# Side-chain changes in a minibinder against a lipoprotein

The target is a lipoprotein, or possibly one domain of it. Its binding site combines a helical surface bearing lysines and aromatic rings, a loop, and an aspartate on a strand.

Target sequence: MKKLSPLLILLFLFLSSCKSKTAVSIPDDPSPEKVEIIKLPVSEVSEAKKTKAYELGKRVLMTCNTSKFKPFNESEATPSVIKNTTLERLTKTCTKFRQFYGTFKDLNLIEVYKDPATATTIFRFKALYTKKIANKELRVFMNEEEKVSAIKSMDWMDSLSKM

Starting binder: GLEEKKKILDEFLDKNEEIEKEIYDSMALVAQFKRDVAELEKAGSSEDNDAMVREIKDMIRKLHEYLVKLFIEMIENQIEFVRKLQ

Co-folded model of the target and the binder:
Amino acid sequence: MKKLSPLLILLFLFLSSCKSKTAVSIPDDPSPEKVEIIKLPVSEVSEAKKTKAYELGKRVLMTCNTSKFKPFNESEATPSVIKNTTLERLTKTCTKFRQFYGTFKDLNLIEVYKDPATATTIFRFKALYTKKIANKELRVFMNEEEKVSAIKSMDWMDSLSKM
Amino acid sequence: GLEEKKKILDEFLDKNEEIEKEIYDSMALVAQFKRDVAELEKAGSSEDNDAMVREIKDMIRKLHEYLVKLFIEMIENQIEFVRKLQ
């Protein structure tokens, strides 16, 4: 029995499923359409918004390098983010973080998304660190007022199953 | 020639030394993190301590996965060395 044949069949079926365009099916009975998160072309997103997301995200991740954090103000972030993003909270794990990931280097913007349900723009950065084990991303959420409404650091995920 | 074989050996030794350093550093970090978990668990349960323990245990798991990758890389380097000498 050839070992490659079952694996090749599985791979092709999987690829076919991924390439399958779900035929657009308009329901007979009109119901509210569920609005999904939309990927935006990065080039079509405002440079001012991309720069703001980058600089505020970088300020957070630089905290373990410098042990300093300039608090967000009301033009930069929502009240919840201002309250919860403090030097104390950001530095709590810095020793273990530096041992595991090394030193933060930079952010590279990879993808931008819009969540129409919350009117939120999501900036997805590759977060670069000095250690080879590090494979990190940073997500910066920005509301319609161009204020950061969330910042999430996590391992790089191949799919956005949760925002 | 002899010069080419010396170059192949030097490249193998350099890469092997790099991988060995990563293995050593990763194993040392696992040992340190295991001690950190033991100290946190001994200090008693709290929301902050439990969250830290979960984070460090996740880092230990990732270090074990990374060590497997490093051992595979070391084996691949040895195979490539033999191939180049043939």

The 86-residue binder meets the target with two helices. All structures and outcomes here are computed, not measured by experiment. Each variant is made from and compared with the current lead, which is the starting binder until an answer names a replacement.

## Aspartate in place of Glu18

Q: Glu18, on the binder's first helix, forms a salt bridge with target Lys132. Is the aspartate variant worth pursuing?

A: Not for binding, which is predicted to be about unchanged. The pose shifts and the shorter Asp18 makes no lasting contact, suggesting that this bridge is dispensable.

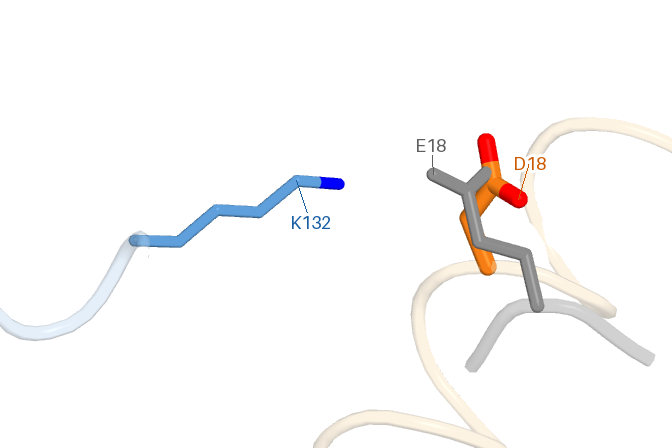
Aspartate (orange) in place of Glu18 (gray), with target Lys132 (blue). These views use one predicted model apiece and draw its polar contacts as dashes; the text counts only contacts that most of the models share.

## Tryptophan in place of Glu22

Q: First-helix Glu22 only grazes target Lys132. Does tryptophan here impair binding?

A: Yes, predicted binding is impaired. Trp22 rests against Lys132, whose salt bridge passes from binder Glu18 to Glu73. The pose shifts, perhaps to accommodate the bulky ring.

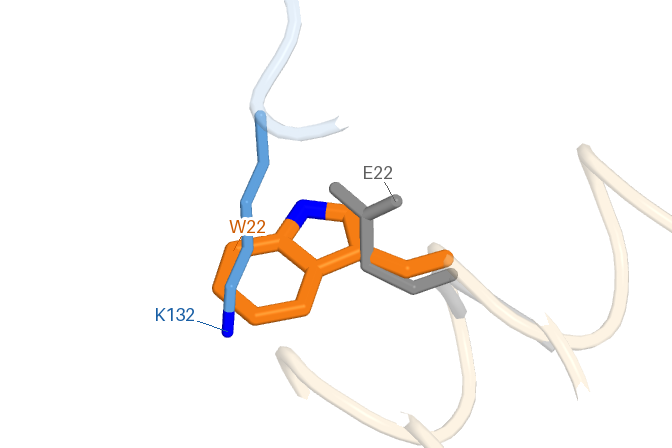
Tryptophan in place of Glu22, with target Lys132.

## Lysine in place of Leu29, arginine in place of Glu55

Q: First-helix Leu29 lies against target Gln99, and second-helix Glu55 brushes target Thr93. Weaker or stronger: the binder with Lys29 and Arg55?

A: Much weaker, by prediction, with no reliable placement on the target. Added positive charge may suit this lysine-rich site poorly, but neither change is tested alone.

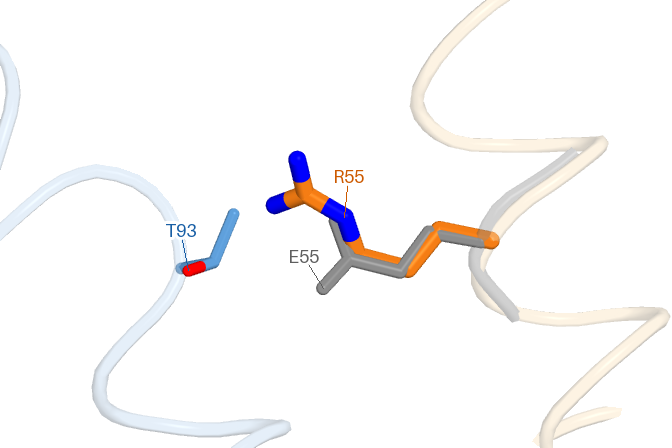
Arginine in place of Glu55, overlaid on the earlier pose, with target Thr93.

## Arginine in place of Glu18, serine in place of Leu29

Q: Glu18 pairs with target Lys132, and Leu29 meets target Gln99. Is the variant with Arg18 and Ser29 an improvement over the current lead?

A: No, it is a large predicted step backward, and its pose is uncertain. Charge repulsion, lost nonpolar contact or both could be responsible.

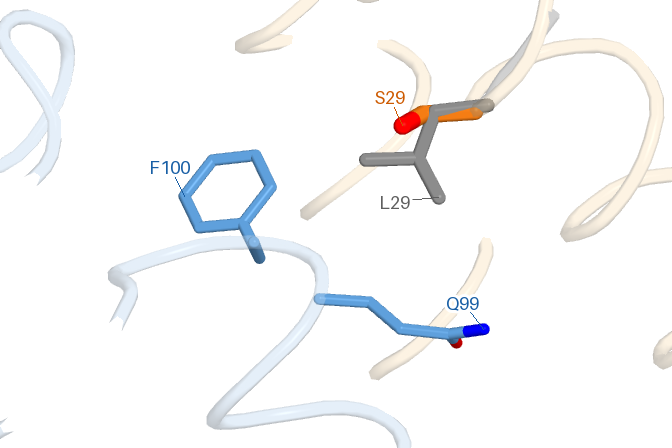
Serine in place of Leu29, overlaid on the earlier pose, with target Gln99 and Phe100.

## Tryptophan in place of Asp36, valine in place of Leu63

Q: First-helix Asp36 lies against target Lys96 in a salt bridge, while second-helix Leu63 touches target Phe100 and Ile133. How would you describe the impact of Trp36 and Val63?

A: Strongly negative for predicted binding. No dependable pose emerges. Tryptophan removes a charge pair and valine shortens a hydrophobic side chain, and either might matter.

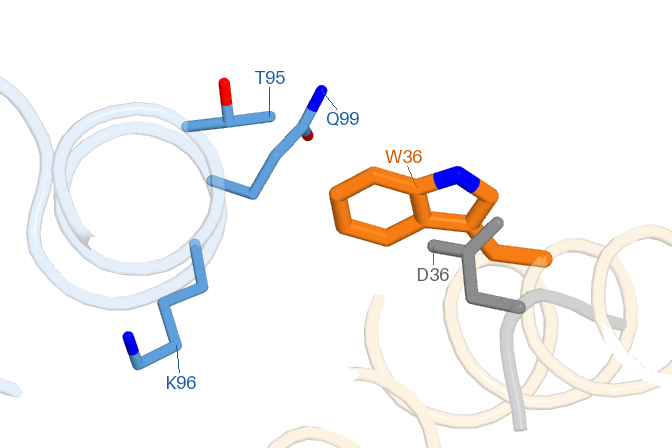
Tryptophan in place of Asp36, with target Thr95, Lys96 and Gln99.

## Tryptophan in place of Glu18, glycine in place of Tyr66

Q: Glu18 bridges to target Lys132, and second-helix Tyr66 leans on target Ile133. Do Trp18 and Gly66 raise, lower or preserve binding?

A: They lower modelled binding sharply and leave the pose unresolved. Glycine removes the ring and tends to destabilize helices, though tryptophan may share the blame.

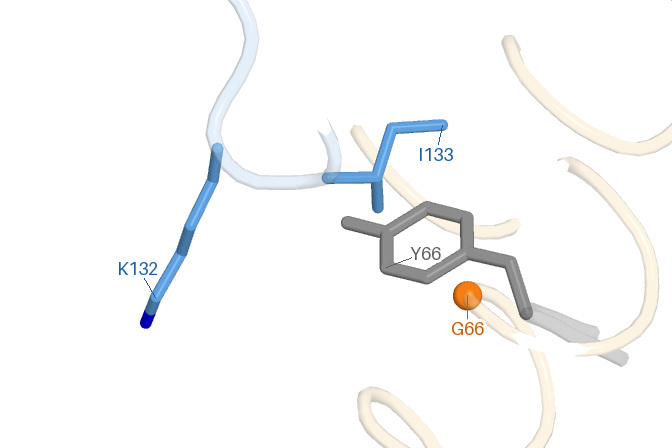
Glycine in place of Tyr66, with target Lys132 and Ile133.

## Phenylalanine in place of Glu18, arginine in place of Lys62

Q: Glu18 pairs with target Lys132; second-helix Lys62 lies on target Phe100 and bridges to Asp155. Is the variant with Phe18 and Arg62 worth pursuing?

A: No, it is predicted to bind far worse. In a shifted pose, Phe18 meets Lys132, while Arg62 keeps both partners and adds packing and a hydrogen bond with target Tyr101. These contacts do not explain the loss.

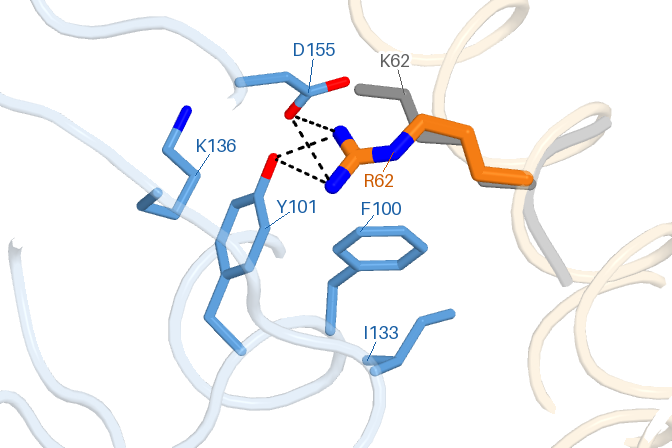
Arginine in place of Lys62, with target residues including Phe100, Tyr101 and Asp155.

## Glutamine in place of Asp36

Q: Asp36 offers target Lys96 both contact and an opposite charge. Does glutamine here impair binding?

A: Yes, computed binding is badly impaired. Neutral Gln36 only skims target Lys96 and Gln99, the pose moves, and binder Met52 leaves target Thr93. The salt bridge probably helps hold the binder in position.

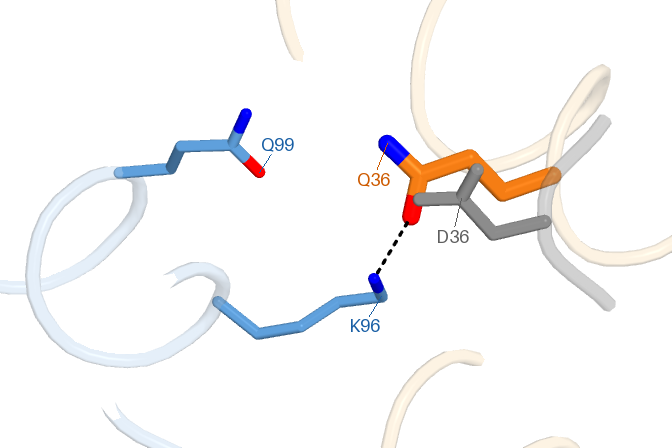
Glutamine in place of Asp36, with target Lys96 and Gln99.

## Phenylalanine in place of Lys62

Q: Lys62 engages target Phe100 and Asp155. Weaker or stronger: the binder with phenylalanine here?

A: Far weaker, in the prediction, and without a trustworthy pose. A likely reason is that an uncharged ring cannot pair with Asp155.

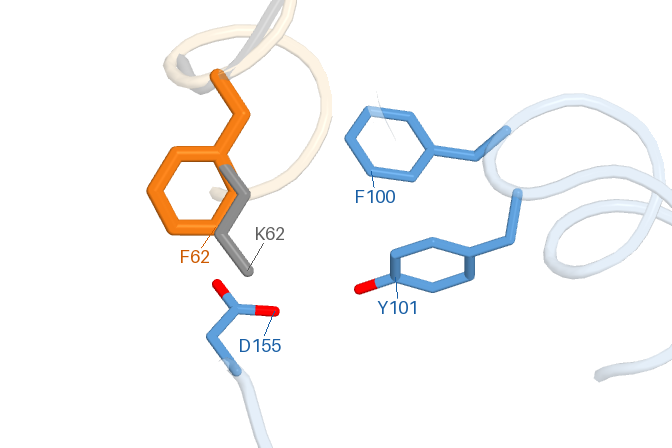
Phenylalanine in place of Lys62, overlaid on the earlier pose, with target Phe100, Tyr101 and Asp155.

## Phenylalanine in place of Tyr66

Q: Tyr66 sits against target Ile133. Is the phenylalanine variant an improvement over the current lead?

A: No, its predicted binding is on par. Phe66 touches Ile133 and target Lys132, which trades binder Glu18 for Glu73 as its charge partner. The tyrosine hydroxyl appears unnecessary.

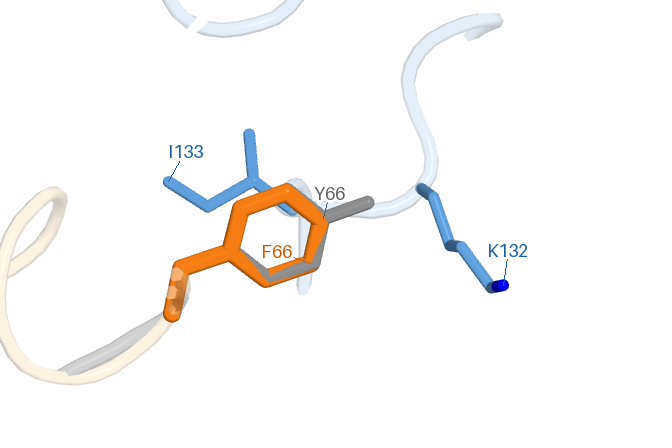
Phenylalanine in place of Tyr66, with target Lys132 and Ile133 and the old binder overlaid on the new pose.

## Leucine in place of Met59, phenylalanine in place of Tyr66

Q: Second-helix Met59 contacts target Lys96 and Phe100, and Tyr66 contacts target Ile133. How would you describe the impact of Leu59 and Phe66?

A: Negative, most likely, going by computed binding. Leu59 keeps only Phe100, Phe66 adds target Lys132, and binder Glu18 loses its bridge. Since Phe66 alone is about neutral, leucine's shorter reach is the likelier cause.

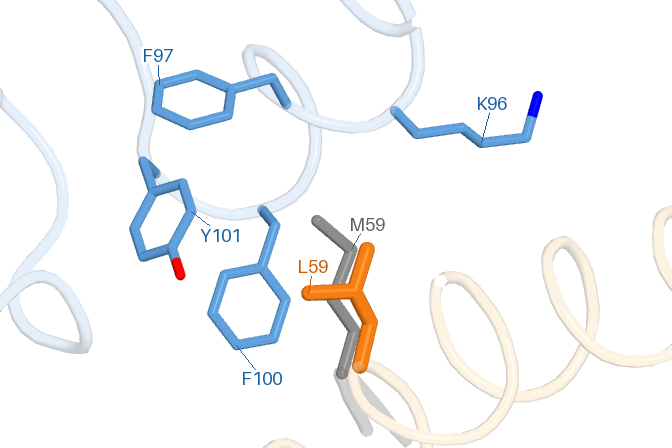
Leucine in place of Met59, with target Lys96, Phe97, Phe100 and Tyr101.

## Isoleucine in place of Lys5, alanine in place of Lys62

Q: First-helix Lys5 has no stable target contact, whereas Lys62 meets target Phe100 and Asp155. Do Ile5 and Ala62 raise, lower or preserve binding?

A: They greatly lower expected binding. Ile5 also lacks a partner, and Ala62 retains only Phe100. The pose shifts, and binder Met52 parts from target Thr93. The missing salt bridge is the main suspect, though it is not isolated.

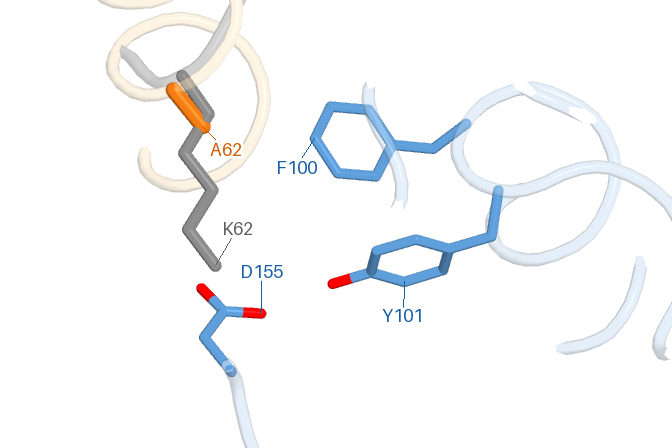
Alanine in place of Lys62, with target Phe100, Tyr101 and Asp155.

## Proline in place of Phe33

Q: First-helix Phe33 nestles against target Lys96, Gln99 and Phe100. Is the proline variant worth pursuing?

A: No, it is predicted to bind much worse and cannot be placed reliably. Proline removes a broad aromatic surface and probably distorts the helix too.

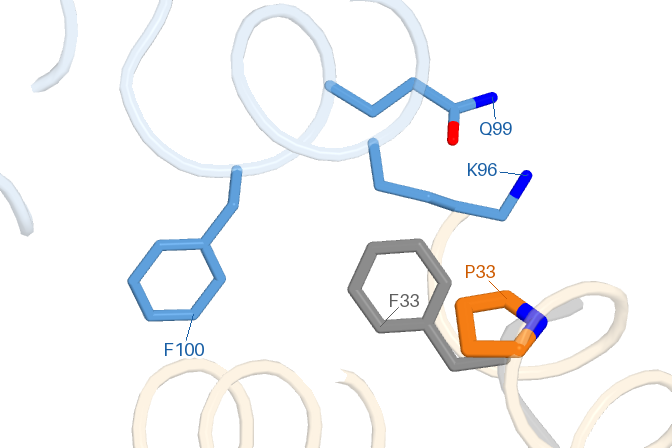
Proline in place of Phe33, overlaid on the earlier pose, with target Lys96, Gln99 and Phe100.

## Tyrosine in place of Met59

Q: Met59 lies against target Lys96 and Phe100. Does tyrosine here impair binding?

A: No, it improves predicted binding, and this variant becomes the current lead. Tyr59 keeps both contacts and reaches target Tyr101. As the pose shifts, binder Glu22 settles against target Lys132, and binder Glu55 against target Thr93. The ring seems to fill this aromatic patch better than methionine or leucine.

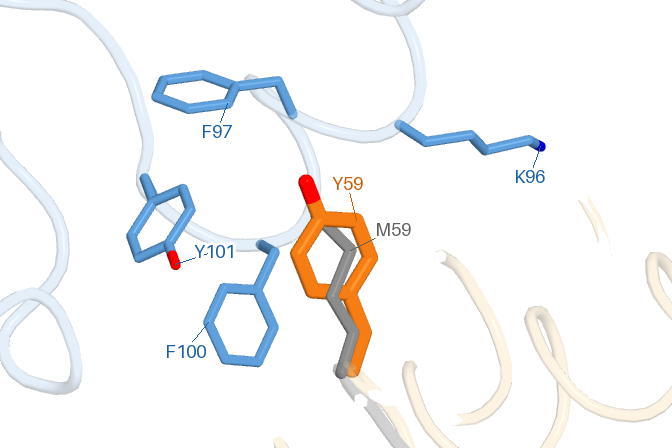
Tyrosine in place of Met59, with target Lys96, Phe97, Phe100 and Tyr101.

## Valine in place of Glu55, leucine in place of Ile56

Q: Glu55 now rests on target Thr93, and neighboring Ile56 on target Lys96. Weaker or stronger: the binder with Val55 and Leu56?

A: Stronger, as modelled, so both changes join Tyr59 in the current lead. Val55 hardly reaches Thr93, Leu56 stays on Lys96, and binder Asp36 loses its close packing there while keeping its salt bridge. The contacts do not account for the gain, and neither change can be credited alone.

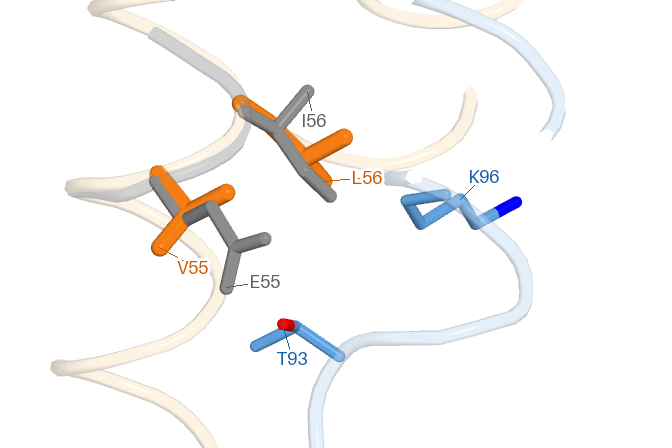
Valine and leucine in place of Glu55 and Ile56, with target Thr93 and Lys96 and the old binder overlaid on the new pose.

## Leucine in place of Phe12

Q: First-helix Phe12 makes no persistent target contact. Is the leucine variant an improvement over the current lead?

A: No, predicted binding is on par, and the change is not kept. Leu12 has no regular target partner either, which probably explains the indifference.

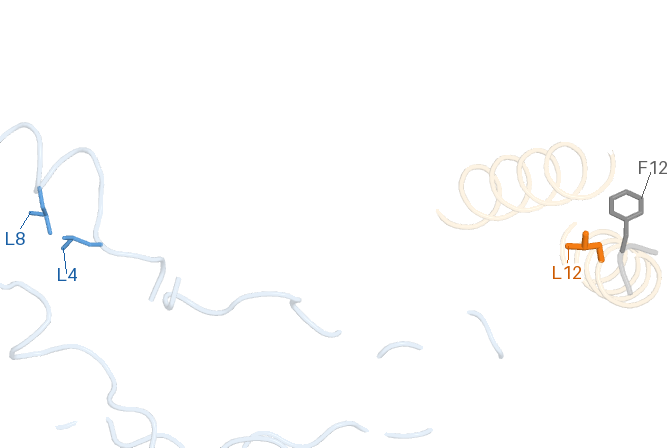
Leucine in place of Phe12, with target Leu4 and Leu8.

## What this target wants from a binder

The best design carries Val55, Leu56 and Tyr59. It is predicted to bind far better than the start, with a confidently modelled interface.

Final binder: GLEEKKKILDEFLDKNEEIEKEIYDSMALVAQFKRDVAELEKAGSSEDNDAMVRVLKDYIRKLHEYLVKLFIEMIENQIEFVRKLQ

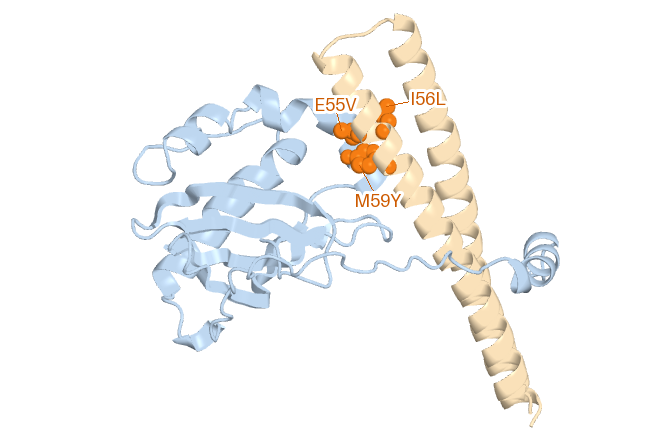
The final complex, with the target pale blue, the binder pale orange and the changed side chains as orange spheres.

The predictions favor a largely hydrophobic center, with binder Tyr59 against target Lys96, Phe97, Phe100 and Tyr101. Binder Leu29, Phe33, Met52, Leu56 and Leu63 supply the surrounding packing, and Val55 is favored together with Leu56. At position 66, either tyrosine or phenylalanine serves against target Ile133.

They also favor matched charges: binder Asp36 for target Lys96, and binder Lys62 for target Asp155. Even arginine at 62 fares poorly, though it is tried only alongside Phe18. Binder Asp48 pairs with target Lys92 but is untested, while the Glu18 bridge looks optional.

The predictions argue against removing the charge at 36 or 62, tryptophan at 22 and proline at 33. Less certainly, because these changes come in pairs, they discourage leucine at 59, polar residues at 29 and smaller side chains at 63 or the loss of the ring at 66.